The binder covers a patch of loops on a Gifsy-1 prophage protein from Enterobacteriaceae. One stretch, near the start of the chain, presents a lysine and a proline, while another presents prolines, a tyrosine and a tryptophan. Both offer backbone groups for hydrogen bonding.

The target sequence is: METFNWKIRPDMTVESEPKVTSIKLGDGYEQRRPAGLNNHLAKYNVTVRIRKGEHQNLEAFLSRHGGVKSFLWTPPYTWTQIRVICRKWSINVGSLWVTVTTTFEQVVI

The starting binder is a 115-residue nanobody: QLQLVESGGGLVQAGGSMRLSCAASRNIEDYTVGWHRQAPGKQRELVAKIYDDVTYYADSVKGRFTISRDNTKNTVYLQMNSLKVEDTAVYYCAARHYSGPEPYWGQGTQVTVSS

This is the structural model for those sequences.
Amino acid sequence: METFNWKIRPDMTVESEPKVTSIKLGDGYEQRRPAGLNNHLAKYNVTVRIRKGEHQNLEAFLSRHGGVKSFLWTPPYTWTQIRVICRKWSINVGSLWVTVTTTFEQVVI
Amino acid sequence: QLQLVESGGGLVQAGGSMRLSCAASRNIEDYTVGWHRQAPGKQRELVAKIYDDVTYYADSVKGRFTISRDNTKNTVYLQMNSLKVEDTAVYYCAARHYSGPEPYWGQGTQVTVSS
Repeated sequence: METFNWKIRPDMTVESEPKVTSIKLGDGYEQRRPAGLNNHLAKYNVTVRIRKGEHQNLEAFLSRHGGVKSFLWTPPYTWTQIRVICRKWSINVGSLWVTVTTTFEQVVI
Repeated sequence: QLQLVESGGGLVQAGGSMRLSCAASRNIEDYTVGWHRQAPGKQRELVAKIYDDVTYYADSVKGRFTISRDNTKNTVYLQMNSLKVEDTAVYYCAARHYSGPEPYWGQGTQVTVSS
């Protein structure tokens, strides 16, 4: 399990849908979350600005996870490491800077 | 390693004000810095935090507490106004570099609000 360790720009947006989620795991274990809690299944709209040439490690990280593999991340406004997936990202390539815009979707597993 | 030292705690009457300081041993620009508190018999809870210029406050302190930072002094402040007895706790400073999963913690400073 890899950890995302690039600096997020501070204008992050969080989309929250508080609801009860029931997940049945392999040996009959079930996980439920209260509907009244915000952010337990959240989407984080994040932006990374990085020097051209240094962005390849970030791109490789996102690509090898491919929207299927989860990775660990601690959002800047929480102290709690969460598990997320990244289904797509957009890249703007400037003369000196690359800006990567994406959405991290929280997952249980 | 980052070292954090809290100061400014003490005894204050309800309705009063107090300012806590968290001095860091190095530059904290790339850190999320926050204040947590732990009242006797309770779990440690987040009070406020700051990342660049974006702030977050627990609902119980919104409108009464203000977090701020001075990067030239490597210091984060918590201004606490309209203090209530239920604000009595040990207040801890915490800071997490964006690349690390775990925060560094200070030793804590006692805040006691008397009625």

Residues are numbered sequentially along each chain, without an antibody numbering scheme. All the structures are computer models, and every effect on binding is predicted from them rather than measured.

The patch spans target residues N5 to P10 and T74 to W79, along with Q81. The nanobody meets it mainly through its three binding loops, CDR1, CDR2 and CDR3, while its framework residue H36 lies against target W79 and hydrogen-bonds to it. Each variant is made from the best design so far, called the parent, and compared with it.

Is there any predicted binding benefit from D30G/G34I? None; the pair is a liability, and the starting design remains the parent. In CDR1, D30 forms a salt bridge with target K7, and G34 only grazes target W79. The variant cannot be placed reliably on the target, so its contacts are unknown. Glycine removes the charge that pairs with the lysine, and isoleucine may crowd the tryptophan, but either swap could be responsible.

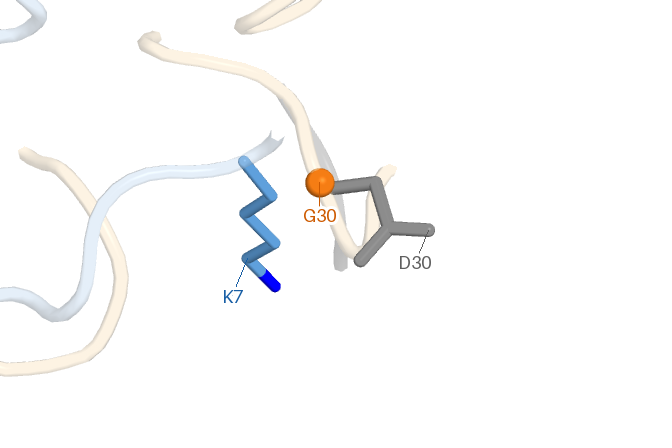
D30G beside target K7, with the variant laid onto the parent's pose, the old side chain in gray, the new in orange and the target in blue. These views use one predicted model apiece and draw its polar contacts as dashes; the text counts only contacts that most of the models share.

Is the V33A/T55P variant predicted to strengthen or weaken binding? It is predicted to strengthen it greatly, and it becomes the parent. Position 33 in CDR1 just brushes target W79 as either valine or alanine, and position 55 in CDR2 has no consistent target contact before or after. The gains appear nearby: binder T32 hydrogen-bonds to the backbone of target Y77, binder K49 rests against target W79, and binder Y51 reaches target I8. A smaller side chain and a backbone-restricting proline may help seat the loops, though their effects cannot be separated.

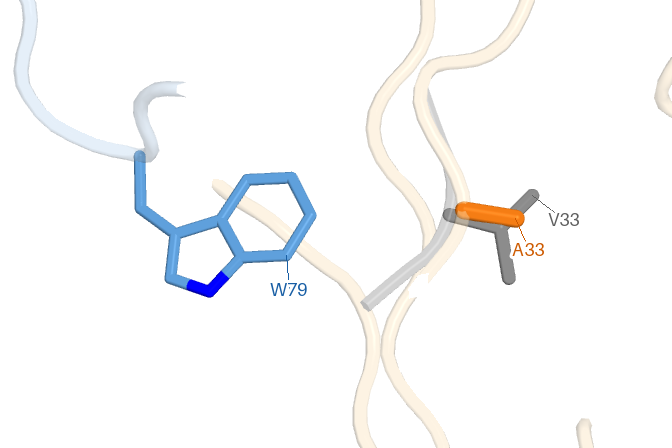
V33A beside target W79.

Is predicted binding preserved, improved or reduced following Y56K? Improved, so K56 joins A33 and P55 in the parent. This CDR2 position lies against target Y77 with either side chain. Lysine's long carbon chain can cover an aromatic ring while leaving its charge in water, but the unchanged contact does not explain why it does better than tyrosine.

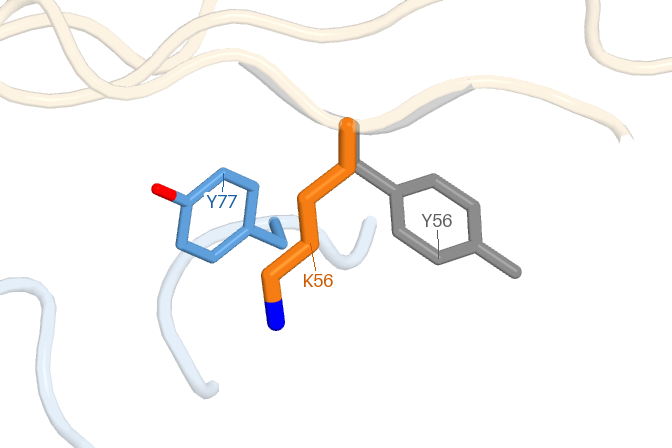
Y56K beside target Y77.

Does Y98K cost us anything in binding? Yes, a great deal of predicted binding is lost, and the parent stays. In CDR3, Y98 lies across target N5, W6 and K7, whereas the lysine variant has no dependable modelled position. The swap probably hurts by removing a broad ring from this stretch, and it may also bring a positive charge close to that of target K7.

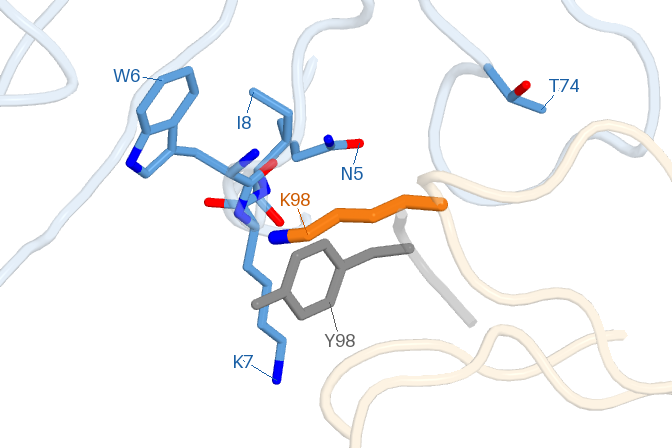
Y98K laid onto the parent's pose, with target N5, W6, K7, I8 and T74.

Would the T32L variant be a stronger or a weaker candidate for binding? Much weaker, the prediction suggests, so T32 is kept. This CDR1 threonine hydrogen-bonds to the backbone of target Y77 and nestles against Y77 and W79. Leucine touches target Y77, T78 and W79 but has no hydroxyl for the bond. Although binder V54 gains packing with target Y77, binder H36 loses its hydrogen bond to target W79, binder R96 its bond to the target's T74 backbone, and binder Y98 its contact with target N5. The extra bulk seems to shift the surrounding interface.

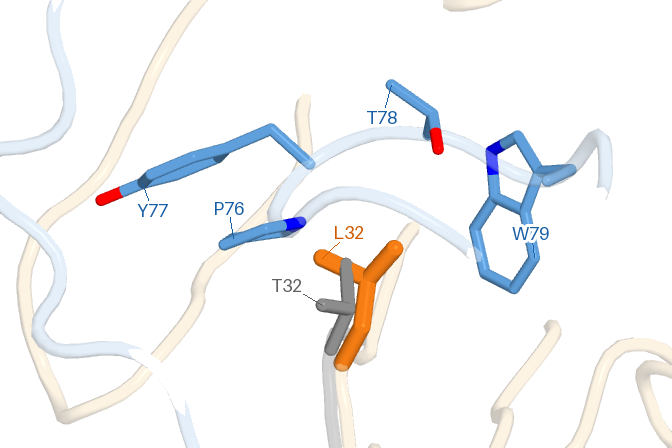
T32L among target P76, Y77, T78 and W79.

In terms of predicted binding, is V54Y/S99I an improvement or a regression over the parent? A regression, and neither swap is carried forward. Position 54 in CDR2 still touches target P10 and hydrogen-bonds through its own backbone to target Y77. Position 99 in CDR3 still touches target N5. The larger side chains find no new partners, but the contacts give no clear reason for the decline.

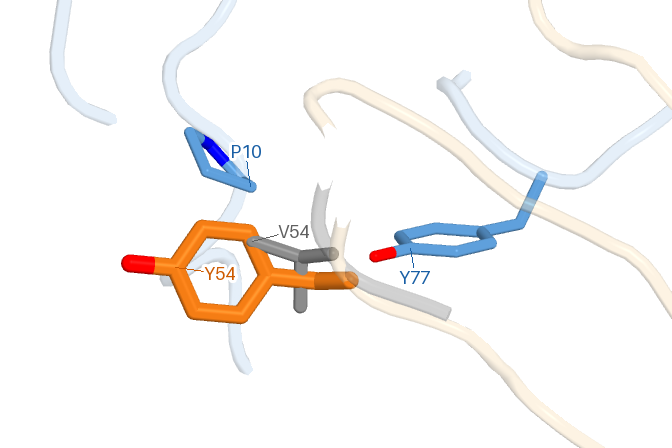
V54Y with target P10 and Y77.

Does any binding benefit come from R96F? None; it is predicted to be a major liability and is dropped. R96 in CDR3 hydrogen-bonds to the target backbone at T74, P75 and T78, and lies against T74 and W79. No reliable complex emerges with phenylalanine. Arginine's tip is well suited to donating hydrogen bonds to a loop's carbonyl oxygens, and losing that ability is the likely problem.

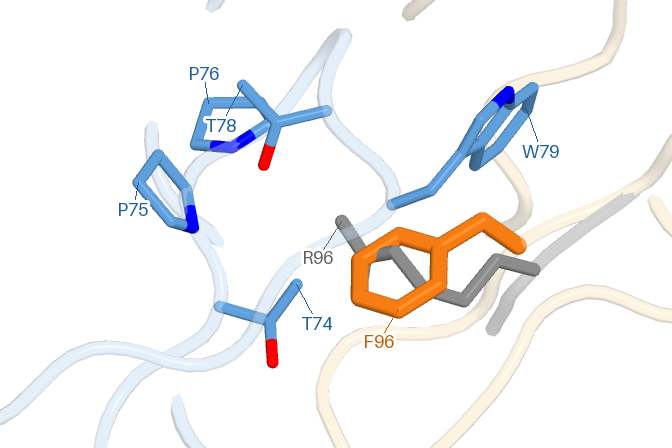
R96F laid onto the parent's pose, with target T74, P75, P76, T78 and W79.

Is the Y98Q/P101N variant expected to strengthen or weaken binding? It is expected to weaken it sharply, so both CDR3 swaps are left behind. Q98 trades the ring's packing across target N5, W6 and K7 for a hydrogen bond to the W6 backbone, while its own backbone bonds with target T74. N101 scarcely reaches target Q81, against which the proline rests. Binder D52 gains packing with target K7 as binder Y51 loses it, binder R96 rearranges its hydrogen bonds, and binder H36 loses its bond to target W79. The new polar contacts apparently do not repay the losses, though neither swap can be blamed alone.

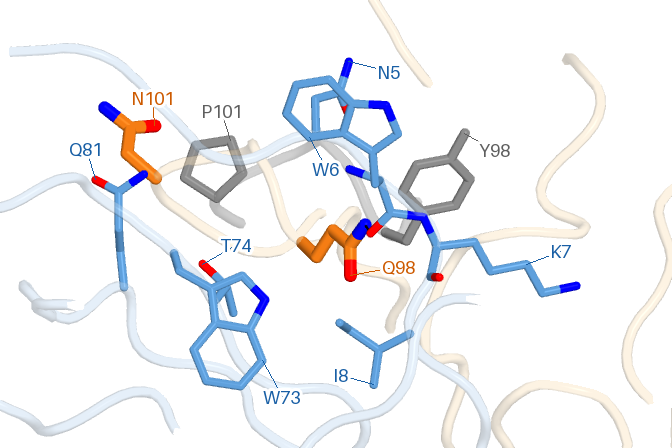
Y98Q/P101N with target N5 to I8, W73, T74 and Q81.

Is modelled binding preserved, improved or reduced following Y51F/P101E? Greatly reduced, and the parent is unchanged. Y51 in CDR2 spans both target stretches, touching K7, I8, P10, P76 and Y77. Its hydroxyl bonds to the backbone of target I8, and its own backbone to target Y77. The variant's placement is too uncertain to describe. Phenylalanine keeps the ring but lacks the hydroxyl, while glutamate replaces the CDR3 proline beside target Q81 with a flexible, charged residue. Either change could matter.

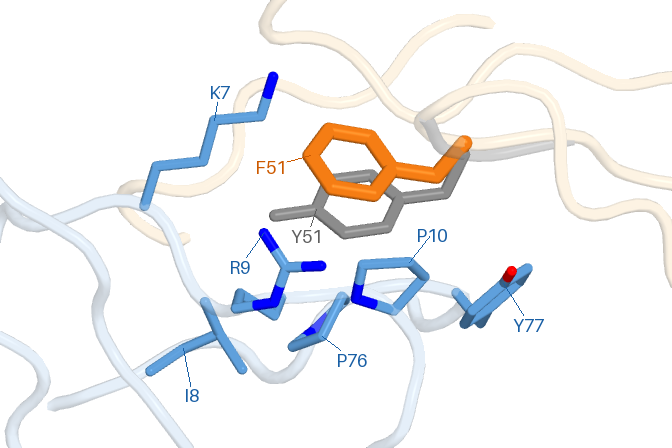
Y51F laid onto the parent's pose, with target K7 to P10, P76 and Y77.

Does D52L cost us anything in binding? Yes, predicted binding falls, so D52 stays. This CDR2 aspartate forms a salt bridge with target K7 and touches target P10. Leucine keeps only the proline contact, and neighbouring binder Y51 loses both its packing with target K7 and its backbone hydrogen bond to target Y77. The charge pair may therefore also help hold the tyrosine in place.

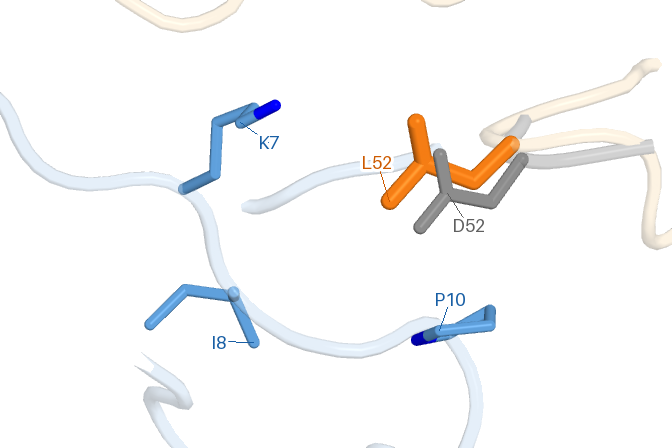
D52L with target K7, I8 and P10.

Would Y51R make a stronger or a weaker candidate for binding? A far weaker one, by prediction, and it is not kept. The parent's CDR2 tyrosine bridges the two target stretches, but the arginine variant settles into no convincing arrangement. Arginine can donate hydrogen bonds, yet its flexible chain is probably a poor substitute for a ring beside target P10 and P76, and target K7 may repel it.

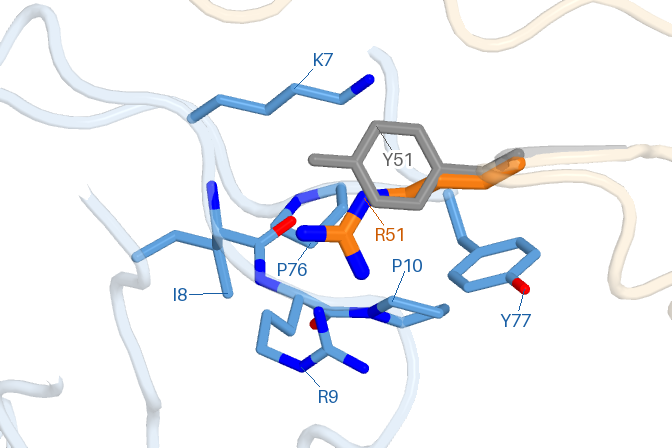
Y51R laid onto the parent's pose, with target K7 to P10, P76 and Y77.

For predicted binding, is A94R an improvement or a regression over the parent? A large regression, so the alanine remains. A94, at the base of CDR3, sits against target W79, and with arginine there the complex cannot be modelled with confidence. Where a methyl group already reaches the tryptophan, there is probably little room for a long, charged side chain.

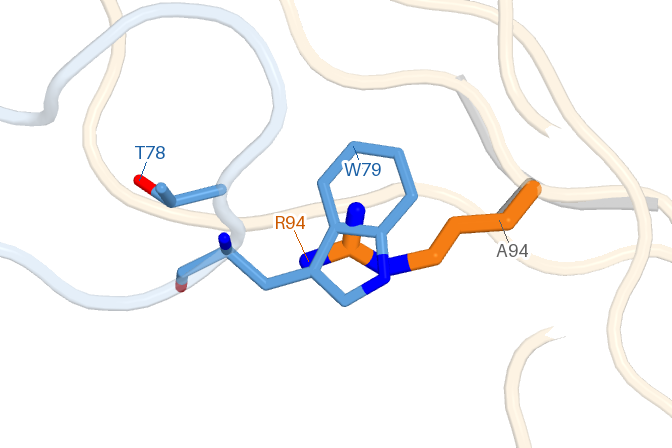
A94R laid onto the parent's pose, with target T78 and W79.

Is there any binding benefit from K56S/S99D? None; the pair is a serious predicted liability and is set aside. S56 in CDR2 still touches target Y77, and D99 in CDR3 still touches target N5. The visible loss is at binder T32, which no longer lies against target Y77 or bonds to its backbone. A shorter side chain at 56 might support that tyrosine less well, but the new charge at 99 could also contribute.

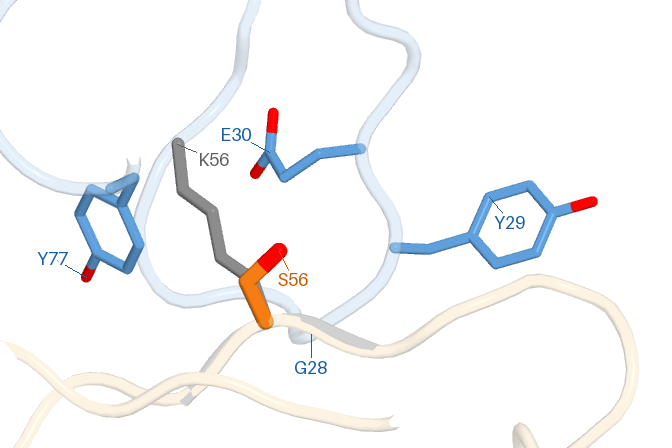
K56S with target G28, Y29, E30 and Y77, the parent laid onto the variant's pose.

Is the Y51M variant predicted to strengthen or weaken binding? It is predicted to weaken it severely, and Y51 is retained. With methionine in this CDR2 position, the model offers no trustworthy contacts to compare with the tyrosine's. Methionine is uncharged, so repulsion cannot be the whole explanation at this site. More likely, the space between the target stretches favors tyrosine's flat shape and its hydrogen bond to target I8.

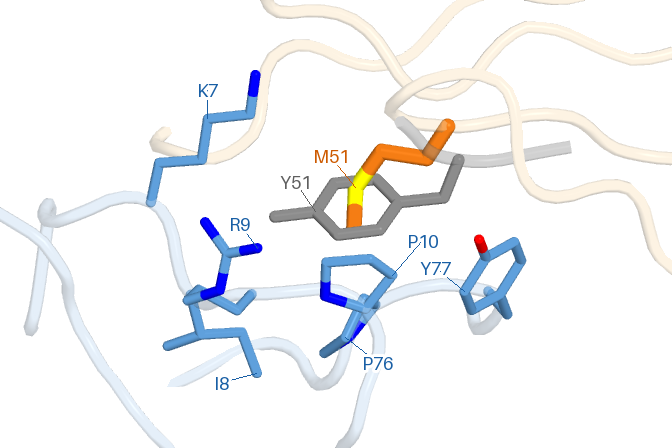
Y51M with target K7 to P10, P76 and Y77.

Is predicted binding preserved, improved or reduced following S99T? Preserved, and with no clear gain the parent keeps S99. Serine and threonine both touch target N5 from CDR3. Each is small and carries a hydroxyl, and the added methyl group appears to fit without contributing much.

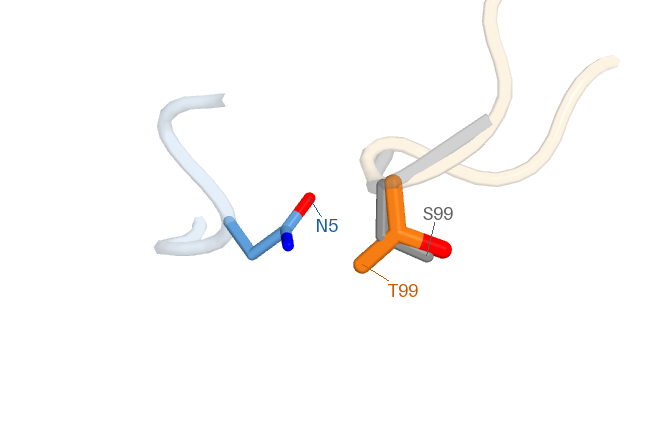
S99T beside target N5.

Does I50N cost us anything in binding? Yes, the computed loss is large, and I50 stays. This CDR2 isoleucine makes only glancing contact with target Y77, yet the asparagine variant cannot be positioned reliably. Direct contact does not explain the result. The isoleucine may support the loop carrying binder K49 and Y51, a role that a polar side chain could fill poorly.

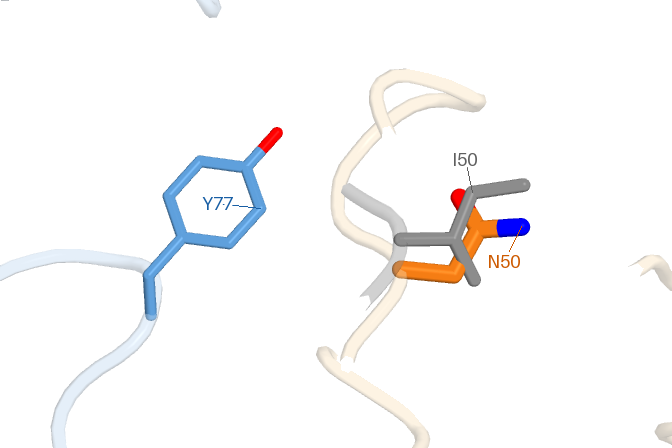
I50N near target Y77.

Would the R96H variant be a stronger or a weaker candidate for binding? Much weaker, as modelled, so the parent stands. The CDR3 arginine bonds to the target backbone at T74, P75 and T78, while histidine yields no well-defined complex. Histidine can form hydrogen bonds, unlike phenylalanine, but it is shorter than arginine and usually neutral. Together, the two swaps suggest a need for arginine's reach and broad, charged tip.

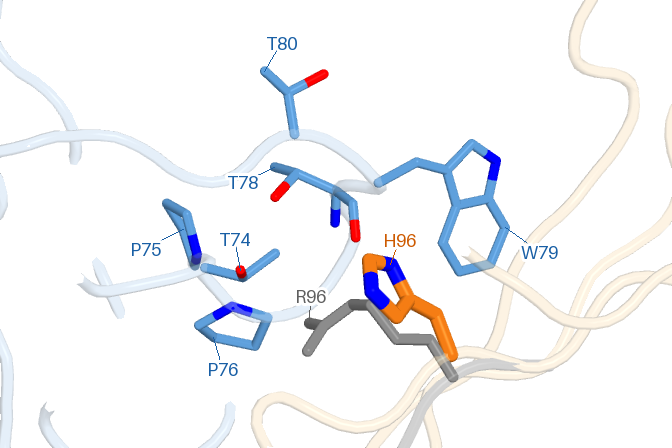
R96H laid onto the parent's pose, with target T74 to P76 and T78 to T80.

In terms of predicted binding, is T32S an improvement or a regression over the parent? A steep regression, and the swap is dropped. Serine keeps a hydroxyl in CDR1, but it loses the hydrogen bond to the backbone of target Y77 and only skims Y77 and W79. Threonine's methyl group probably both fills space and orients the hydroxyl. Since leucine also fares badly, size and polarity seem to matter together.

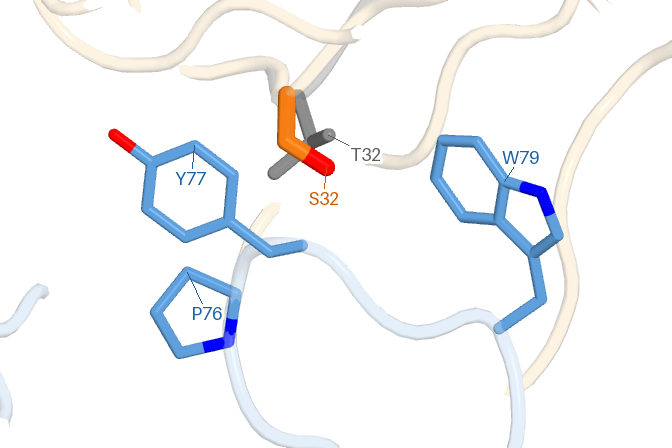
T32S with target P76, Y77 and W79.

Does any binding benefit come from I50W? None; it is a heavy predicted liability, and the parent is retained. Isoleucine hardly meets target Y77, and the tryptophan variant has no credible fit to the target. As both a polar residue and a bulky aromatic one do poorly, this CDR2 position may need a hydrophobic side chain of a particular size to shape the loop.

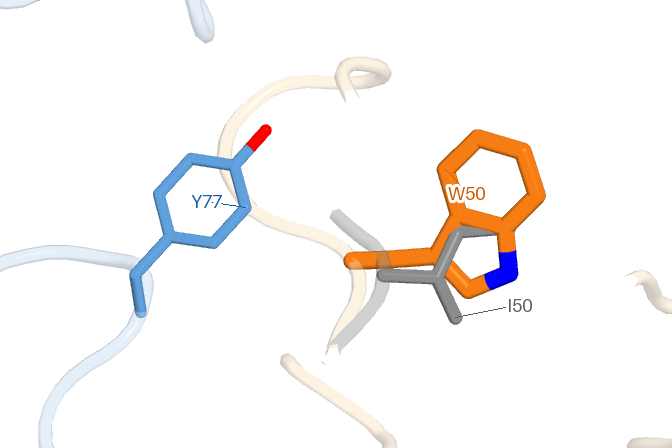
I50W laid onto the parent's pose, near target Y77.

The best design overall is V33A/T55P/Y56K. It is predicted to bind far better than the start, although confidence in its modelled interface is only moderate.

Its sequence is: QLQLVESGGGLVQAGGSMRLSCAASRNIEDYTAGWHRQAPGKQRELVAKIYDDVPKYADSVKGRFTISRDNTKNTVYLQMNSLKVEDTAVYYCAARHYSGPEPYWGQGTQVTVSS

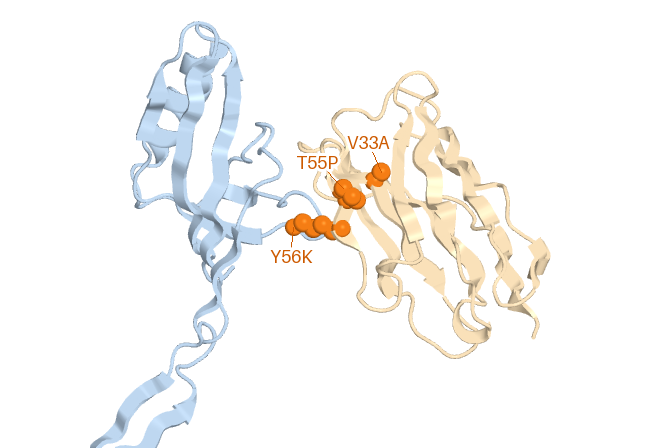
The whole final complex, with the target in pale blue, the binder in pale orange and the V33A/T55P/Y56K side chains as orange spheres.

Against this target, the predictions favor a binder that covers the loops' side chains while hydrogen-bonding to their backbone. The interface appears to rest on four binder residues: a tyrosine at 51 to bridge both stretches, an arginine at 96 to reach the backbone around target T74 to T78, a tyrosine at 98 to cover target N5 to K7, and a threonine at 32 to fit against target Y77 and W79. An acidic partner for target K7 is favored at binder position 52, and perhaps at 30, which changes only as part of a pair. Beside target W79, the best design keeps a small A94 and the hydrogen-bonding H36.

Around that core, the predictions favor isoleucine at binder position 50, lysine at 56, and A33 together with P55, while 99 accepts serine or threonine. They disfavor removing the rings at 51 and 98, adding positive charge at those sites near target K7, replacing the arginine at 96 with a ring, resizing the threonine at 32, or putting a long, charged residue at 94. They also caution against treating a position as free simply because it has little contact with the target.